Scientist: The target is an acyl carrier protein from Synechococcaceae.

Target sequence: MGESLPDKQELQDRLIEILHRISGADPSTIKPESLLMEDIGIDSLGFYEILIEADTSFGIRIKEEDLLKFRTVADIQSHLESLDIQPTHAETT

Starting binder: KLKLTIEVLEEFIDAILKTRPTLDDEEIEEAAKEFVKYAEENFDDVDPEKAEKYAKIFKFKLKRALQ

Modelled complex:
Amino acid sequence: MGESLPDKQELQDRLIEILHRISGADPSTIKPESLLMEDIGIDSLGFYEILIEADTSFGIRIKEEDLLKFRTVADIQSHLESLDIQPTHAETT
Amino acid sequence: KLKLTIEVLEEFIDAILKTRPTLDDEEIEEAAKEFVKYAEENFDDVDPEKAEKYAKIFKFKLKRALQ
């Protein structure tokens, strides 16, 4: 495989580790459909911690307004993929 | 009044920046300690875990405001 972009599995693994560090939840129990608050235990401060970790770990600045809309792990991962996968200097149409 | 919030944290940062428009890394660390001490003295809901989270958030938001 000659792809140089981070793959979805690597991003997912890093996100799971971030969520483990913030919440203490066992990484093996964190799934894409897991609810951030109800299943993982992310509270309002935990959402700010996610914002911080995204910046420091991925260099991705998540807006506070978008962060508060996330309900599941998949919501976060989809948002990160939309920012991380975008071409840095793709030719515009 | 007795519950610590992100708004209190933001007001503390704003007060610092009114008199000190730039801070280096050491000054940021000291400001975070000062904020946590203030929070522990003035709010009823600050345990060590919450204090640690607020210190982390404080340094991050202060650094962003300085950029």

Colleague: All structures and binding outcomes here come from a prediction model, not from measurements.

Scientist: Relative to the starting design, is the K53R variant predicted to be a tighter or a looser binder?

Colleague: Tighter, so it becomes the baseline. On the binder's third helix, K53 pairs with the target's E49. Arginine keeps that salt bridge, adds another to target D43 and rests against target L45. Its broad, charged tip probably helps it span both acids.

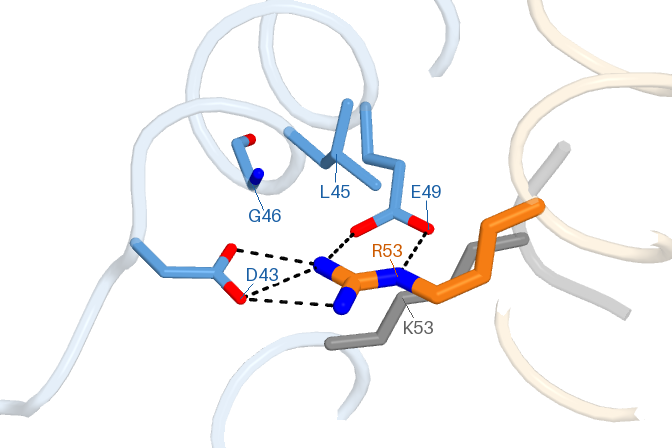
K53R beside target D43, L45, G46 and E49, with the old side chain gray, the new one orange and target residues blue. Only one of the repeated predictions is pictured each time, with dashes for its possible hydrogen bonds; the text follows the consensus of the predictions, so the two can differ.

Scientist: With Y54Q, is predicted binding tightened or loosened?

Colleague: Loosened, by the look of it. The tyrosine, also on the third helix, lies against target L45, which polar glutamine only grazes. The binder shifts, and its R53 loses target D43 and L45. That leucine seems to need a more hydrophobic partner.

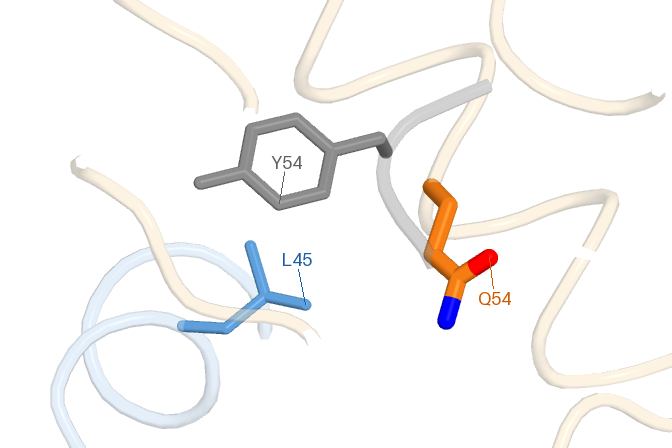
Y54Q beside target L45.

Scientist: Would you expect I6V with R53Q to loosen the binder's hold?

Colleague: Yes, the predicted hold loosens. On the first helix, valine keeps target Y48 but trades L45 for S44. Glutamine hydrogen-bonds to target E53 in place of arginine's two salt bridges, and the binder moves. Lost charge is a plausible cause, but the mutations can't be separated.

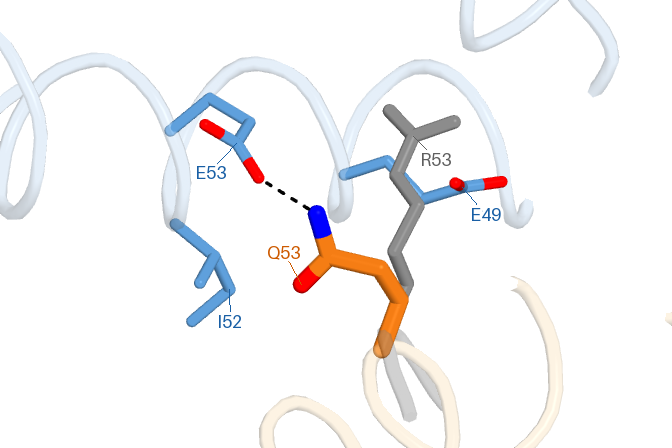
R53Q near target E49, I52 and E53, with the old binder laid onto the new pose.

Scientist: True or false: E10V with F60I weakens predicted binding.

Colleague: True, by a lot. Valine removes a first-helix negative charge near target E64 but makes no lasting contact. On the third helix, F60 covers target L51, I52 and D55, whereas isoleucine merely brushes I52, and the pose changes. Losing the broad ring may outweigh any relief from repulsion.

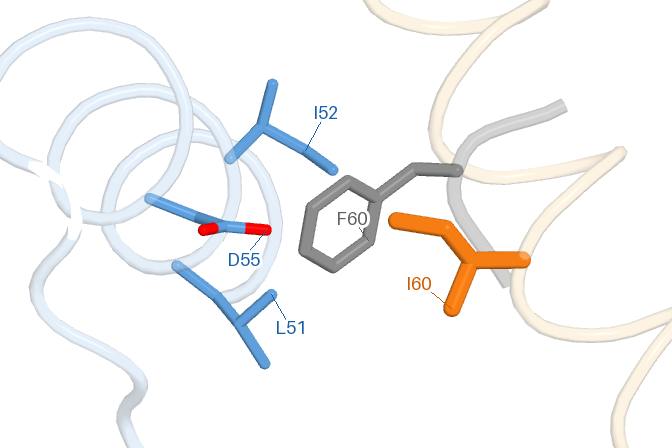
F60I near target L51, I52 and D55.

Scientist: Is the variant with R53I and I57F predicted to be tighter or looser than the baseline?

Colleague: Much looser. Isoleucine cannot form R53's salt bridges, and phenylalanine adds bulk where I57, one helical turn along, meets target L45 and Y48. The binder has no reliable placement, so new contacts can't be read.

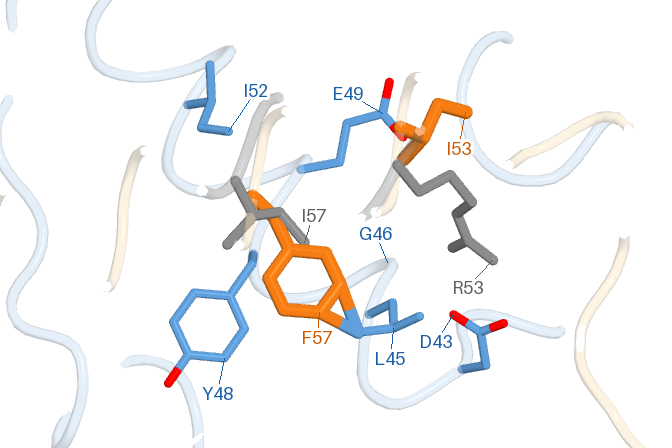
R53I and I57F near target D43, L45, Y48, E49 and I52.

Scientist: Does Y54F tighten or loosen binding in the model?

Colleague: Seemingly neither, so Y54 stays. Both rings sit against target L45. Given the loss with glutamine, the ring appears to matter more than the hydroxyl.

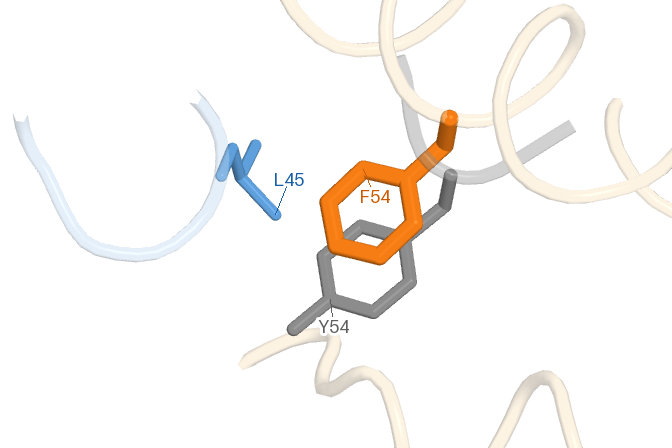
Y54F beside target L45.

Scientist: Would you expect F60Q with R64M to loosen the hold?

Colleague: Yes, it is predicted to loosen. Glutamine scarcely reaches target L51 and I52. Further along the helix, methionine gives up R64's salt bridge to target D55, its hydrogen bond to the target's I62 backbone and its contact with target R61. The binder shifts, and either mutation could be responsible.

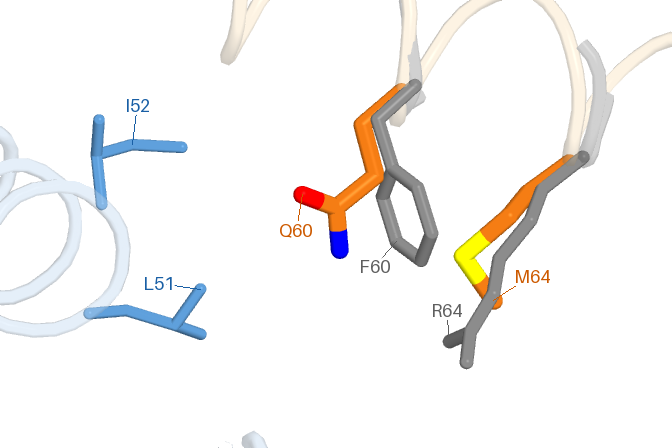
F60Q and R64M with target L51 and I52, the old binder laid onto the new pose.

Scientist: True or false: I57F alone makes a weaker binder.

Colleague: True, it is predicted to be far weaker. Phenylalanine keeps target L45 and Y48 and adds I52, so the contacts alone don't explain the drop. Perhaps the rigid ring fits poorly where a branched side chain sits comfortably.

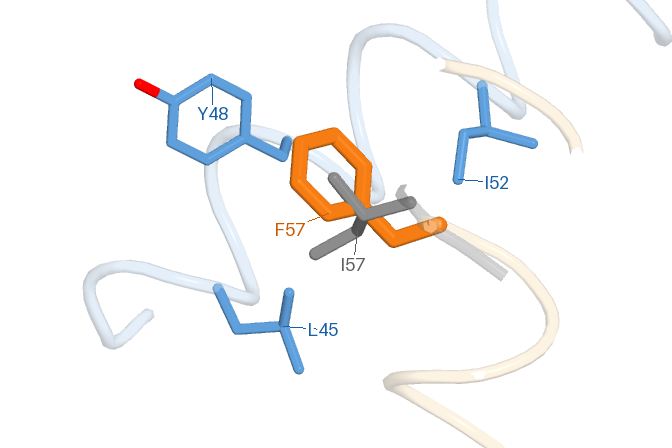
I57F among target L45, Y48 and I52.

Scientist: Is the E10H and I57M variant tighter or looser?

Colleague: Far looser, as modelled, with no dependable pose. Histidine removes the negative charge near target E64, and flexible methionine replaces the isoleucine against target L45 and Y48. Position 57 may be sensitive to shape, though E10H could contribute.

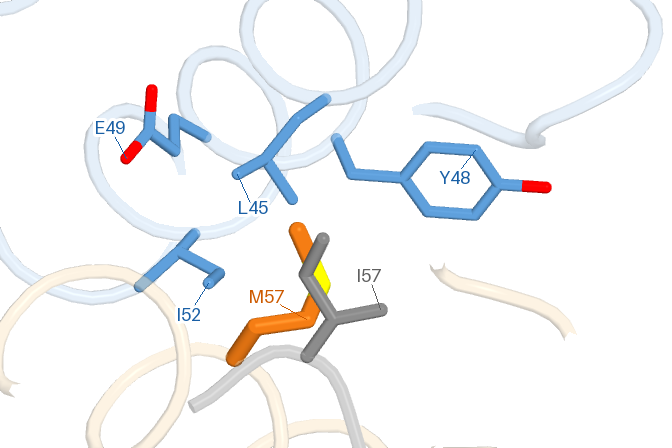
I57M near target L45, Y48, E49 and I52.

Scientist: With K50L and K56R, is predicted binding tightened or loosened?

Colleague: Tightened, it appears, and both join the baseline. On the third helix, K50 has no stable target contact, while leucine just grazes target L45. K56 lies against target I52 and pairs with target E53, while arginine only brushes I52 in this variant. These contacts don't account for the gain.

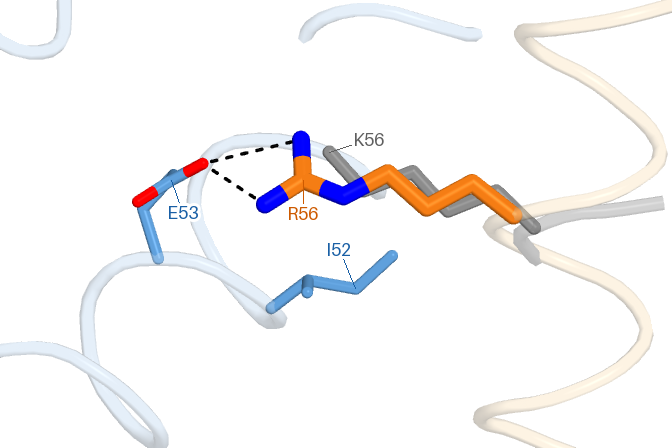
K56R near target I52 and E53.

Scientist: Would you expect E10Y with R53K to loosen the hold?

Colleague: Yes, the predicted hold is much looser. Tyrosine replaces an unfavorable charge with packing and a hydrogen bond to target E64. Lysine keeps target D43 and L45 but loses E49. That fits the earlier advantage of arginine, although the tyrosine may share the blame.

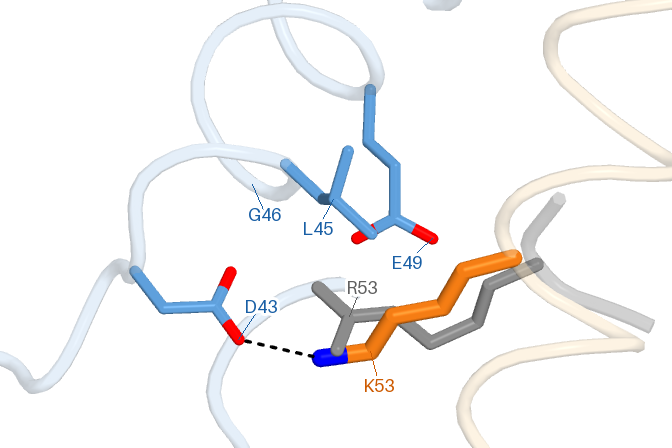
R53K beside target D43, L45, G46 and E49.

Scientist: True or false: R53F with Y54M weakens predicted binding.

Colleague: True, severely, and the pose becomes uncertain. Phenylalanine offers target D43 and E49 no charge, and methionine removes the neighboring ring from target L45. Both changes plausibly hurt.

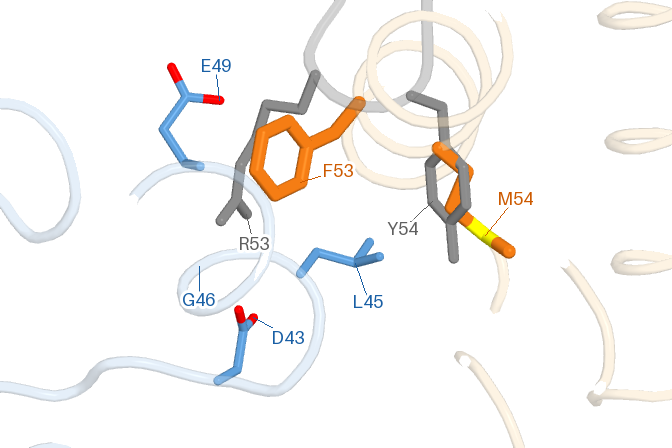
R53F and Y54M near target D43, L45, G46 and E49.

Scientist: Is the A39G and F60Y variant predicted to be tighter or looser?

Colleague: Tighter, and both mutations carry forward. Position 39, on the second helix, has no lasting target contact either way. Tyrosine preserves the ring's packing against target L51, I52 and D55, and adds a hydrogen bond to D55. That may help, but this pair doesn't isolate it.

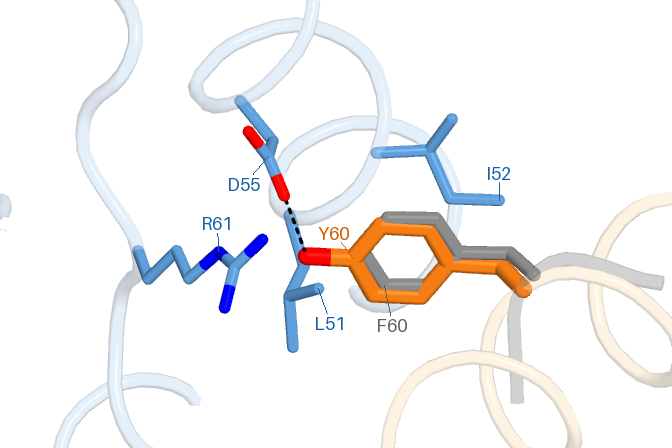
F60Y near target L51, I52, D55 and R61.

Scientist: With Y60F and K63R, is predicted binding tightened or loosened?

Colleague: Apparently neither, so the baseline stands. Phenylalanine keeps the packing but loses the hydrogen bond to target D55. Neither residue at 63, on the third helix, steadily touches the target, while binder R64 gains a hydrogen bond to the target's I62 backbone. The hydroxyl may be dispensable, or its loss offset.

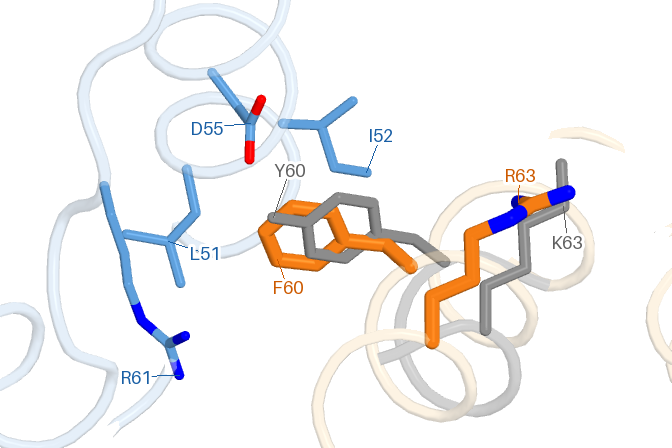
Y60F and K63R, shown with target L51, I52, D55 and R61.

Scientist: Would you expect K61E to loosen the hold?

Colleague: Yes, sharply, in the prediction. K61, on the third helix, forms a salt bridge with target E64. Glutamate loses it and hardly touches target Y48, while binder R64 comes away from target R61. Reversing the charge beside an acid is the likely cause.

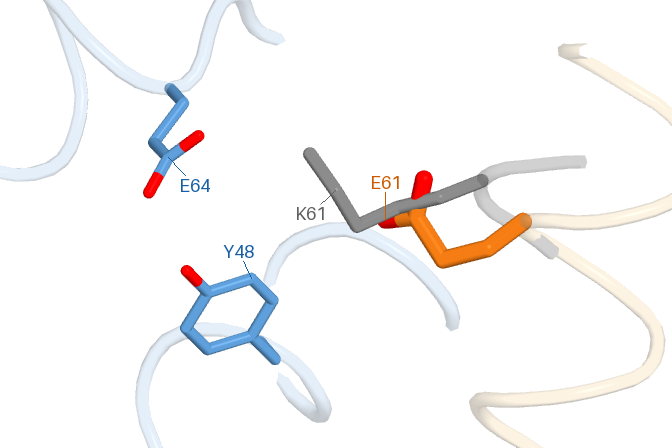
K61E near target Y48 and E64.

Scientist: True or false: Y60F with K61R makes a weaker binder.

Colleague: True, it is computed to be weaker. Arginine keeps the bridge to target E64 and adds packing on target Y48, but phenylalanine loses target L51 and the hydrogen bond to D55. Since Y60F is tolerated alongside K63R, the bulkier arginine at 61 is suspect, though not proven responsible.

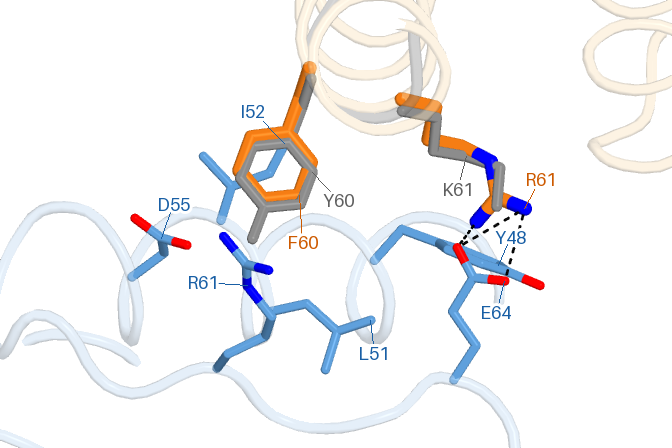
Y60F and K61R near target Y48, L51, I52, D55, R61 and E64.

Scientist: Is the E29D and I57V variant tighter or looser?

Colleague: Looser, the model says. Position 29, on the second helix, makes no steady target contact with either acid. Valine still meets target L45 and Y48, and also I52. It may fill the space less well than isoleucine, but an effect of E29D on the binder's helix can't be excluded.

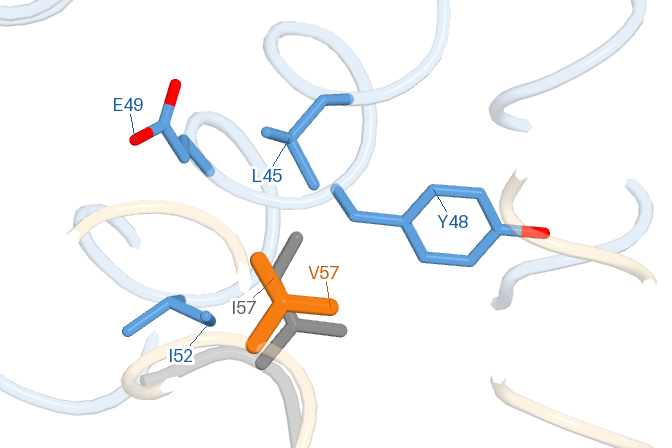
I57V near target L45, Y48, E49 and I52.

Scientist: With I6L and R53E, is predicted binding tightened or loosened?

Colleague: Greatly loosened, by the look of it. Leucine keeps I6's contacts with target L45 and Y48. Glutamate puts a negative charge beside target D43 and E49, and binder R56 leaves the target's I52 and E53, which it contacts in the current baseline, for E49. Repulsion is the likeliest explanation, though I6L isn't tested alone.

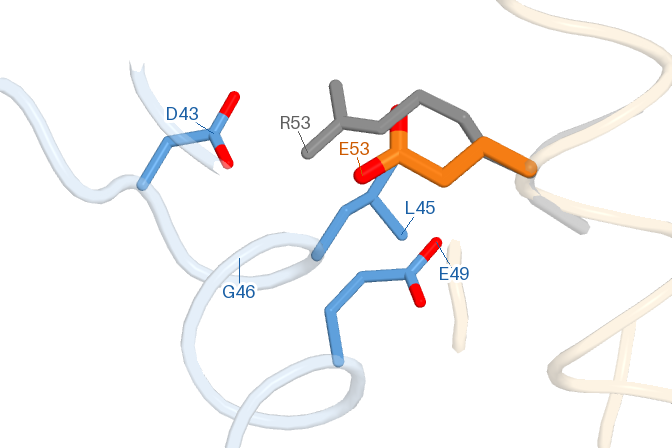
R53E beside target D43, L45, G46 and E49.

Scientist: Which design comes out best overall?

Colleague: The one carrying A39G, K50L, K53R, K56R and F60Y. It is predicted to bind far better than the start, with a confidently modelled interface.

Final sequence: KLKLTIEVLEEFIDAILKTRPTLDDEEIEEAAKEFVKYGEENFDDVDPELAERYARIFKYKLKRALQ

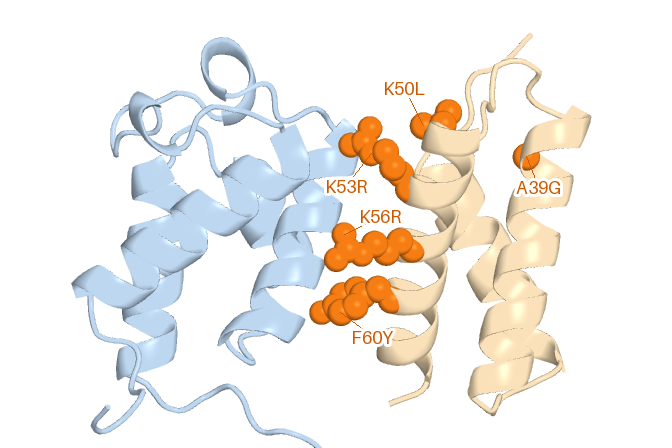
The final complex, with the target pale blue, the binder pale orange and side chains that differ from the start as orange spheres.

Scientist: What does this target want from a binder?

Colleague: The predictions favor hydrophobic packing flanked by positive charges, mostly from the third helix. Binder I6, I57 and an aromatic ring at 54 cover target L45, with both isoleucines also meeting Y48. Tyrosine or phenylalanine at 60 covers target L51, I52 and D55. Around them, binder R53 pairs with target D43 and E49, R56 with target E53, and K61 with target E64. Arginine at 53 has the clearest support.

The predictions argue against acids at 53 or 61, glutamine at 54 and phenylalanine at 57. Other replacements for I57, and nonaromatic residues at 60, also fare poorly, though only in combination. Even binder E10, despite its like charge near target E64, is retained, because every paired variant replacing it is predicted to bind far more weakly.